The starting design was a 67-residue minibinder, with three strands and a helix set against the MtaA/CmuA methyltransferase from Desulfitobacterium hafniense. All structures and binding effects described here are model predictions, not experimental findings.

Target: MLDTILEPKRTFNFINELSSIPIEFAKAQFEAGADMITWADHVTSDLISAKLYEEFVLPIHKLAAAKLENRGPIILHICGNVMERLDLIKKTGFKIFHIDSRNDIQKAVELCSDNILLTGSINNPYTLTNGSTSDVKKEVRRNIEQGIKLISPECAIPFKVPNANLLELVNSIHRAPLSSLGKTKS

Starting design: MRLRVRFFFDPSGDPHLFIAYRDDDSPYELLLVVNVSGASFEEALEVARNLARLLREARERARERRR

The binder's third strand ran along the target, with E29, L31, V33 and N35 making backbone hydrogen bonds to target K149, I151 and I157. Its first strand lay against target F25, Q29, D35, I37 and T38. On the other flank, its helix and Y21 covered the target helix running from N163 to R175.

## Trial 1: P11L/L31M/L54I/L55I

Per the model, P11L/L31M/L54I/L55I moved binding upward from the starting design. The clearest difference was at binder position 31, where leucine had rested against target L150. The longer, flexible methionine also reached I75, H98, T119 and S152, suggesting that it filled a largely nonpolar pocket.

Binder L11 kept proline's contacts with target P22 and W39, I54 added L166, and I55 loosened on V170. No edit could be credited alone, and all four were carried forward as the parent sequence, the best design so far.

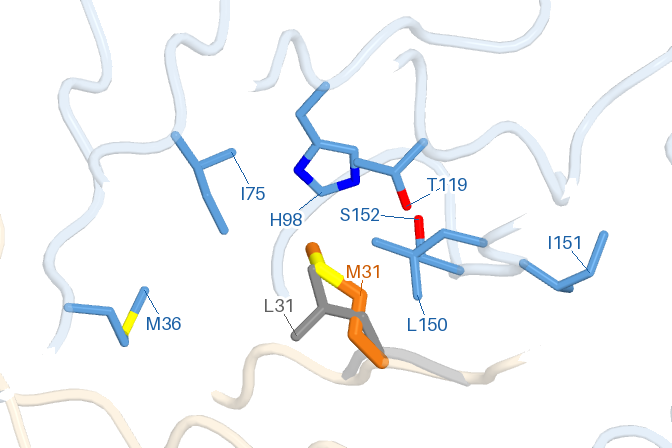
L31M near target I75, H98, T119, L150 and S152, with the old side chain gray, the new one orange and target residues blue. Here and below, any dashes link polar atoms that lie close in one sampled model; the text goes by what most predictions agree on, which may be fewer bonds.

## Trial 2: F9Y/S26K

Against the parent sequence, F9Y/S26K was predicted to make a much poorer binder. Binder F9 had lain against target F25, and S26 had hydrogen-bonded to the backbone of I173. The variant could not be placed reliably, so any trouble from the added hydroxyl or the long, charged lysine remained conjecture.

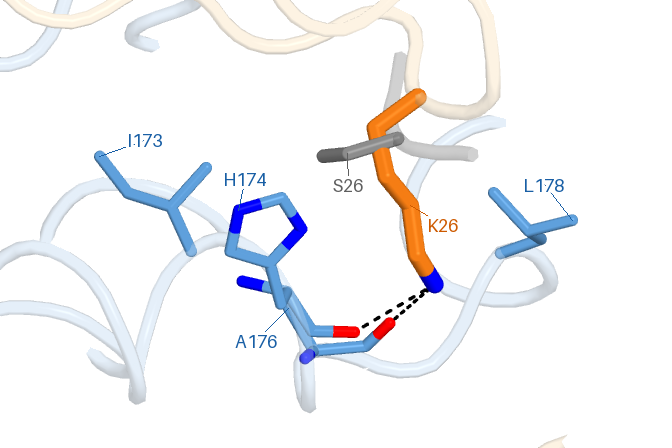
S26K near target I173, H174, A176 and L178.

## Trial 3: F8V/F18V/V33I/N50D

The F8V/F18V/V33I/N50D change hurt predicted binding. Binder F8 had covered target M36, I37 and T38, whereas valine only grazed M36, a plausible cost of removing the broad ring. Binder V18 and I33 kept their predecessors' partners, D50 lost a faint contact with target N163, and M31 slipped away from H98.

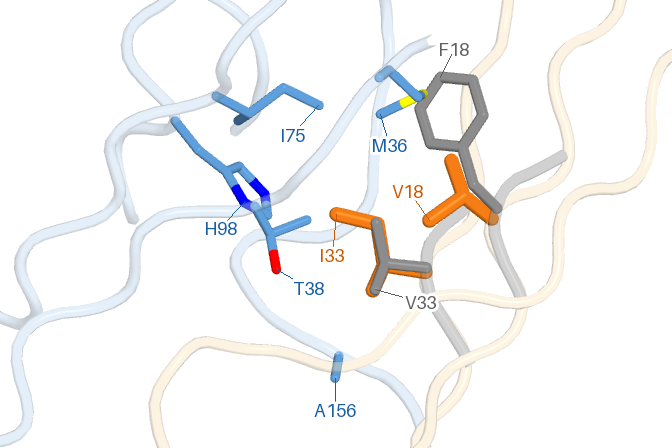
V33I and F18V near target M36, T38 and A156.

## Trial 4: M31I/I54V

With the parent sequence as the baseline, M31I/I54V lowered predicted affinity. Binder V54 still touched target N163, L166 and L167. I31 kept its backbone bond but, of methionine's side-chain partners, retained only L150. The short, branched isoleucine probably could not reach into the pocket.

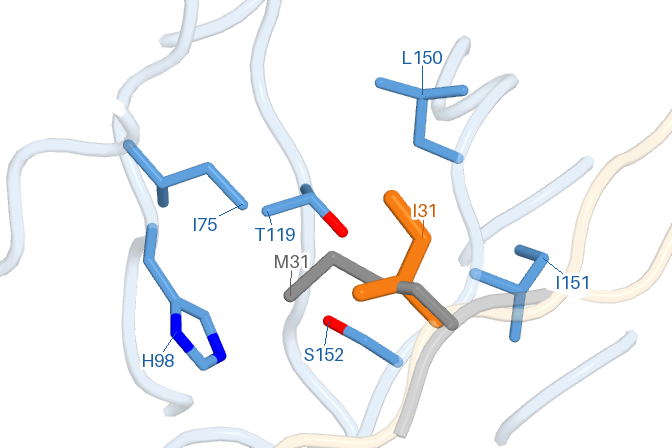
M31I near target I75, H98, T119, L150 and S152.

## Trial 5: F9R/S26I

Modelled binding rose after F9R/S26I. Binder R9, like phenylalanine, lay against target F25 and made a backbone hydrogen bond to Q29, so its contacts revealed no obvious advantage. Binder I26 traded serine's hydrogen bond for nonpolar contact with target I173 and H174. Both edits joined the parent sequence.

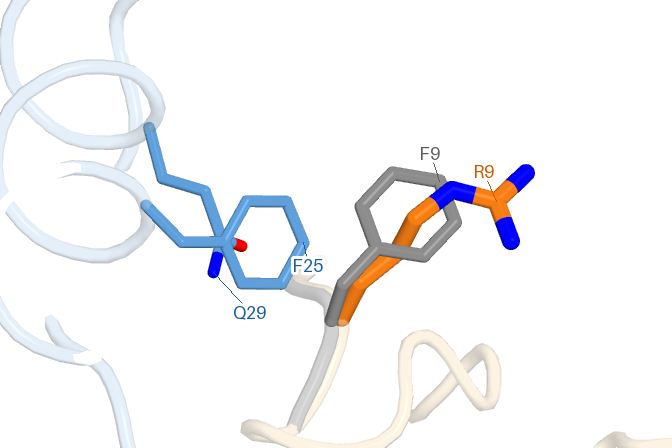
F9R beside target F25 and Q29.

## Trial 6: D23E/Y28F/M31W/R61E

D23E/Y28F/M31W/R61E was predicted to leave the binder far weaker than the parent sequence. Binder W31 gained target I96 but lost H98 and S152, suggesting that a rigid ring fitted the pocket less well than methionine.

Binder E23 and Y21 both had less contact with target H174. F28 added L181, while E61 merely brushed N171. The loss may have come from several sites.

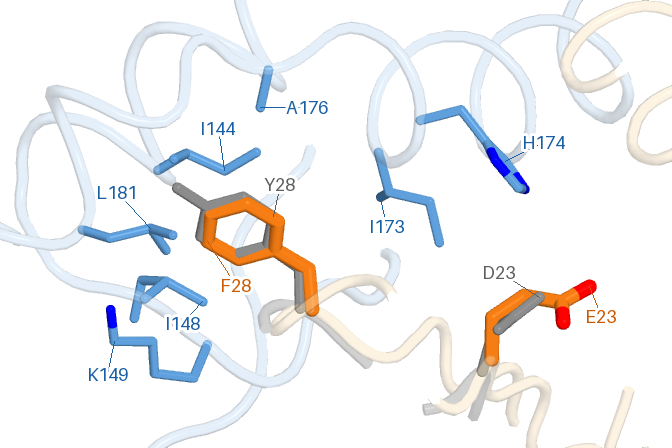
Y28F and D23E near target I144, K149, I173, H174 and L181.

## Trial 7: F8L/Y21Q/I26F

The F8L/Y21Q/I26F change sharply hurt predicted binding. Binder Y21 had both covered target V170, I173 and H174 and hydrogen-bonded to H174. Glutamine kept only the bond. Binder F26 and Y28 lost target I173, and L8 scarcely reached T38. Poorer coverage of the target helix was a likely contributor.

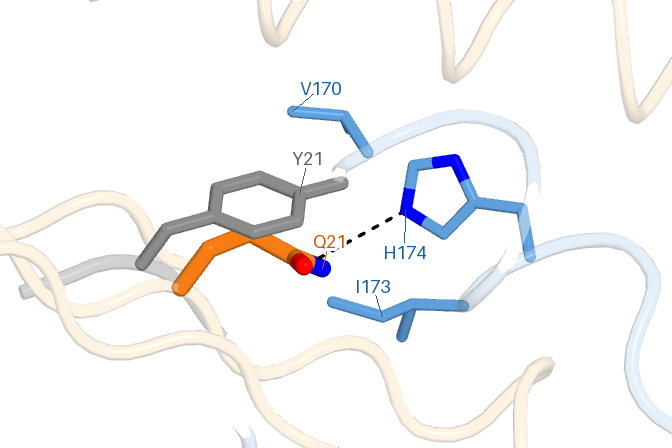
Y21Q beside target V170, I173 and H174.

## Trial 8: M31A/R65N

Measured against the parent sequence, M31A/R65N reduced predicted affinity. Binder A31 kept the backbone bond and contact with target L150 but vacated the rest of the pocket. N65 removed a positive charge near target R175, and any relief from repulsion apparently failed to offset the lost packing.

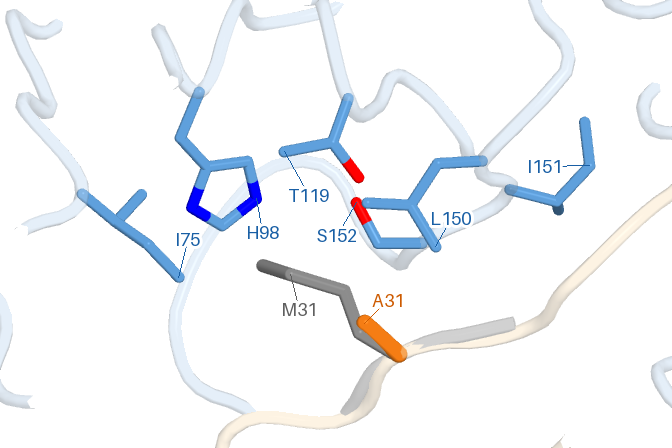
M31A near target I75, H98, T119, L150 and S152.

## Trial 9: R9I/P27V/M31S/V36Q

According to the model, binding fell steeply after R9I/P27V/M31S/V36Q. In the parent sequence, binder R9, P27 and V36 touched target F25, L178 and F159, respectively. A small, polar serine seemed ill suited to methionine's pocket, but no dependable pose emerged to test that reading.

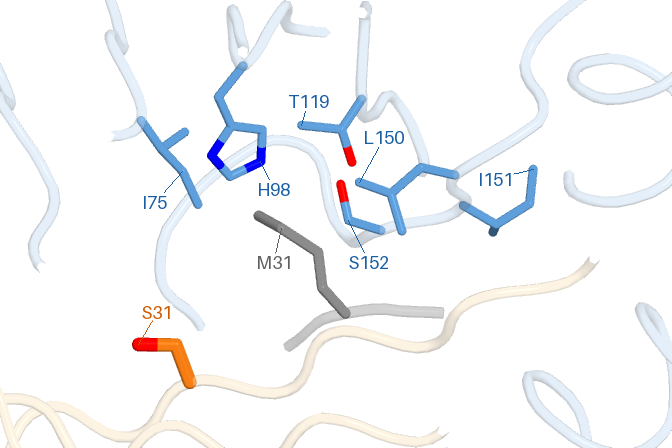
M31S, laid onto the earlier design's pose, near target I75, H98, T119, L150 and S152.

## Trial 10: H16F/N35D/S37T

H16F/N35D/S37T was predicted to leave binding about where the parent sequence had it. Binder F16 sat more firmly against target A156, while T37 lost serine's glancing contact with F159. D35 kept the bond to target I157, which came from the backbone and needed no particular side chain. The edits were not kept.

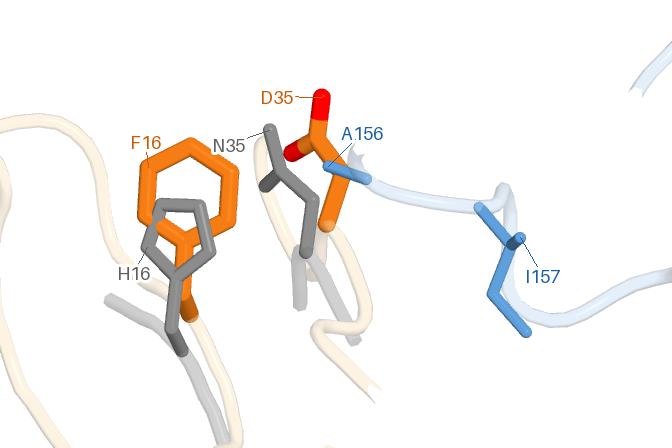
N35D and H16F beside target A156 and I157.

## Trial 11: R6Q/R9E/Y28F/E29I

The R6Q/R9E/Y28F/E29I change was expected to hurt binding. Binder Q6 replaced the salt bridge to target D35 with hydrogen bonds to the backbone of D35 and M36. E9 kept arginine's contacts, F28 exchanged target K149 for L181, and I29 added L150. The lost charge pair was one plausible cause, though the new charge at position 9 could also have mattered.

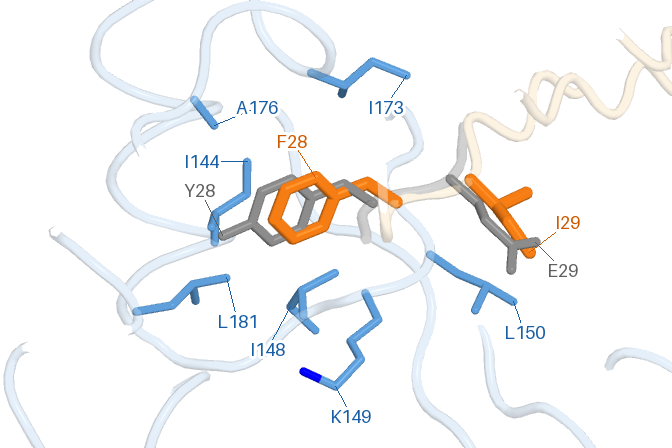
Y28F and E29I near target I144, K149, L150, I173 and L181.

## Trial 12: R6N/F8W/I26L/L30A

Relative to the parent sequence, R6N/F8W/I26L/L30A greatly lowered predicted affinity, and the variant's position was uncertain. Binder N6 could not form arginine's salt bridge, and A30 lacked the side chain that had met target I151 and L169. The effects of the bulkier W8 and the differently branched L26 were unknown.

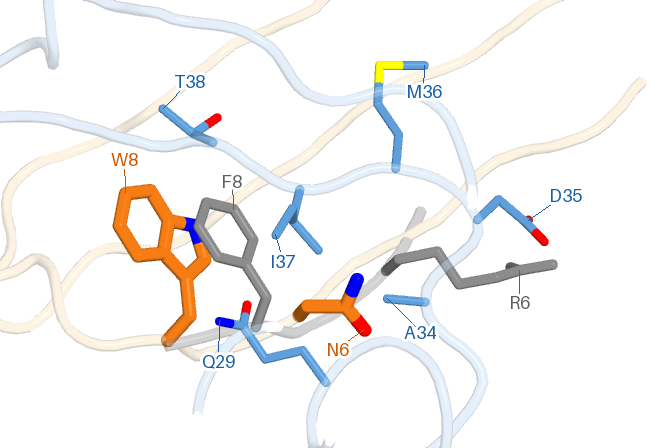
F8W and R6N near target D35, M36, I37 and T38.

## Trial 13: R9Y/E29K/L30T/V34A

In the model, R9Y/E29K/L30T/V34A sent binding far downward, leaving no trustworthy structure. The edits shrank binder L30 and V34, which had covered target I151, L169, I157 and F159, and put a positive charge beside target K149. Tyrosine at binder position 9 had also appeared in trial 2, but was never tested alone.

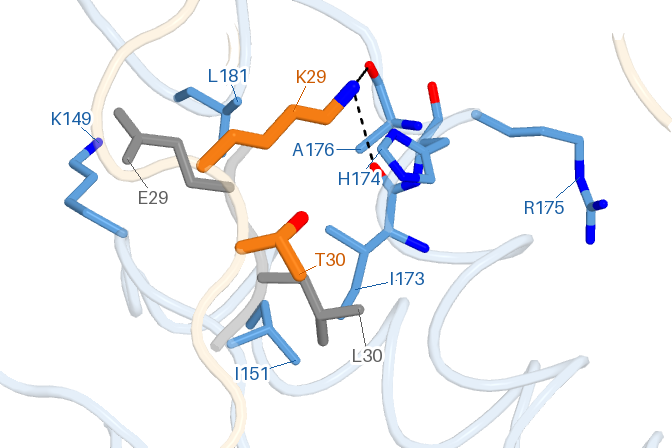
E29K and L30T near target K149, I151 and I173.

## Trial 14: L11Y/D23H/I55W/R65Q

Against the parent sequence, L11Y/D23H/I55W/R65Q gave a much weaker predicted binder. Binder Y11 left target P22 and W39 for F25 and a hydrogen bond to H42. Nearby, F8 lost target T38 and R9 lost F25, so the larger ring may have displaced the first strand. Binder H23 and W55 kept the old partners, and Q65 only skimmed target R175.

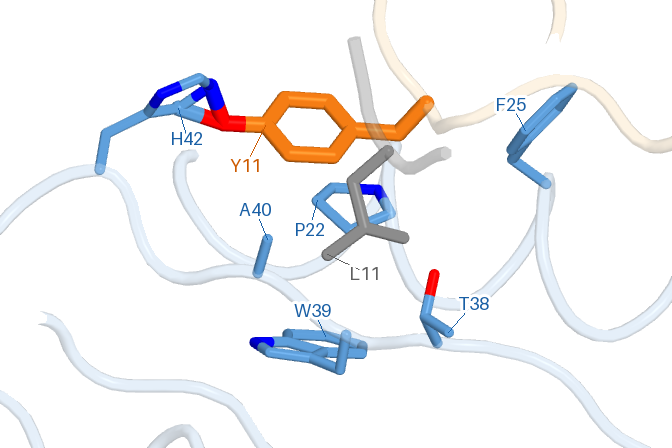
L11Y near target P22, F25, W39 and H42.

## Trial 15: Y21H/V34A

The Y21H/V34A change weakened predicted binding. Like glutamine earlier, binder H21 preserved the hydrogen bond to target H174 but lost tyrosine's packing. A34 lost target F159 and hardly touched I157. Both edits gave up nonpolar coverage, and either could have explained the decline.

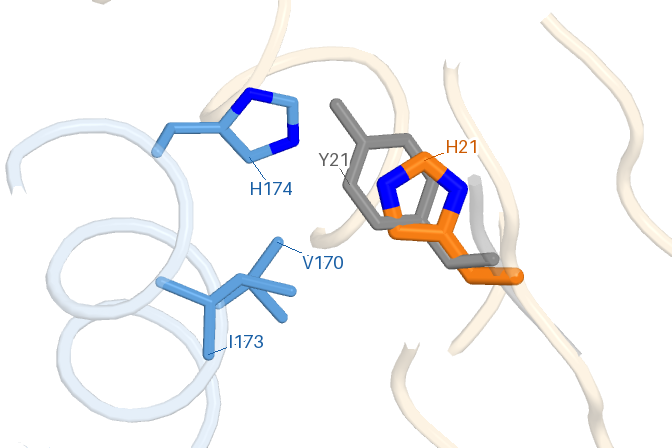
Y21H beside target V170, I173 and H174.

## Trial 16: A39L/L51F/E57L

Taking the parent sequence as the baseline, A39L/L51F/E57L raised predicted affinity. Binder F51 kept leucine's contact with target L166 and extended to I157. L57 reached L167, where glutamate had made no lasting contact, and L39 offered a larger side chain to F159. Fuller coverage of this greasy surface probably helped, and all three edits were carried forward.

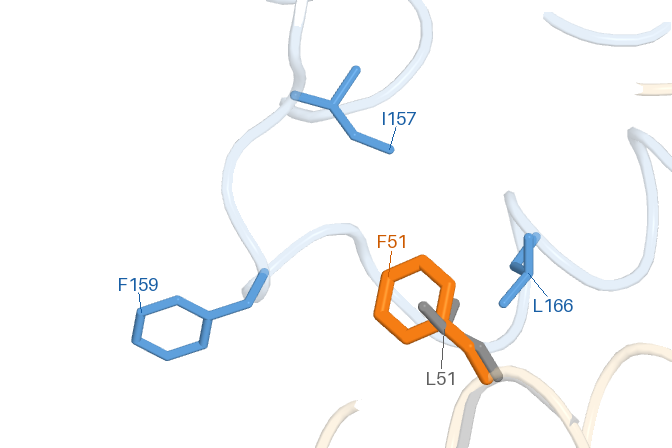
L51F near target I157, F159 and L166.

## Trial 17: L11P/I26S

Computed binding moved neither clearly up nor down after L11P/I26S, which restored two starting residues. Binder P11 lost target P22 and W39 and only brushed T38 and A40, while S26 regained its hydrogen bond to I173. Unless their effects cancelled, L11 and I26 had contributed little, pointing to R9 as the likelier source of the gain in trial 5. The parent sequence stayed as it was.

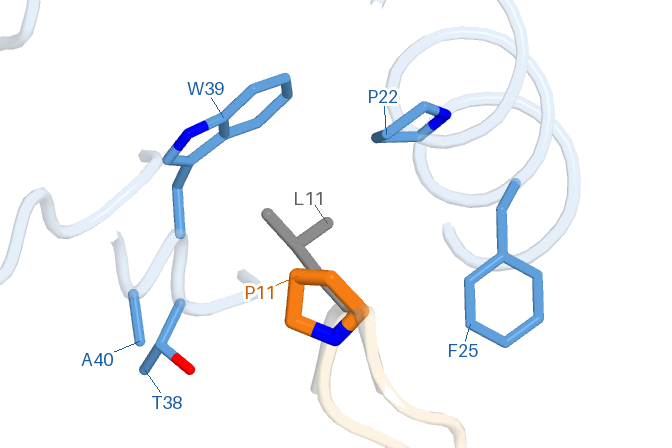
L11P near target P22, T38, W39 and A40.

## What this target wants

The best design came from trial 16 and was predicted to bind far better than the start, with a confidently modelled interface. It carried F9R/P11L/S26I/L31M/A39L/L51F/L54I/L55I/E57L.

Final design: MRLRVRFFRDLSGDPHLFIAYRDDDIPYELMLVVNVSGLSFEEALEVARNFARIIRLARERARERRR

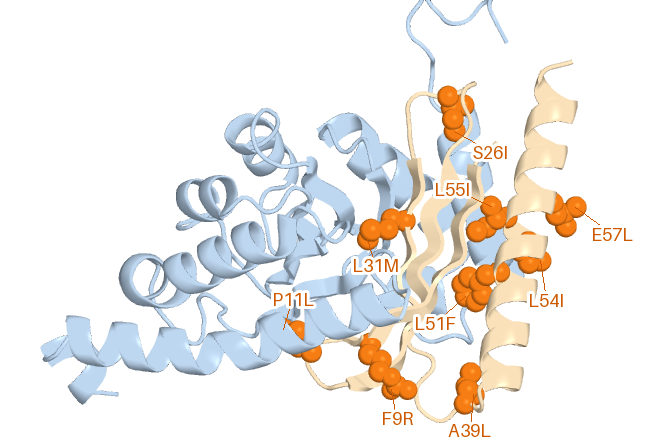
The final complex, with the target pale blue, the binder pale orange and side chains that differ from the start as orange spheres.

Because edits came in groups, preferences at single positions remain inferences. The predictions favor a binder strand paired through its backbone with target K149, I151 and I157, and anchored by nonpolar side chains at binder positions 30, 31 and 34. At 31 they favor long, flexible methionine, which reaches the pocket around target I75, H98 and T119.

On one flank, they favor binder Y21, which both covers the target helix and bonds to H174, along with hydrophobic residues at 39, 51, 54 and 57 over target I157, F159, L166 and L167. On the other, they favor binder R6 paired with target D35, F8 over T38, and R9 against F25. Binder positions 11 and 26 appear to accept either their starting or final residues.

The predictions argue against shrinking the nonpolar anchors, keeping only a hydrogen bond at binder position 21, or giving up the salt bridge at 6. Extra bulk is no general remedy, since tyrosine at 9 or 11 and tryptophan at 8, 31 or 55 appeared only in designs predicted to bind much worse.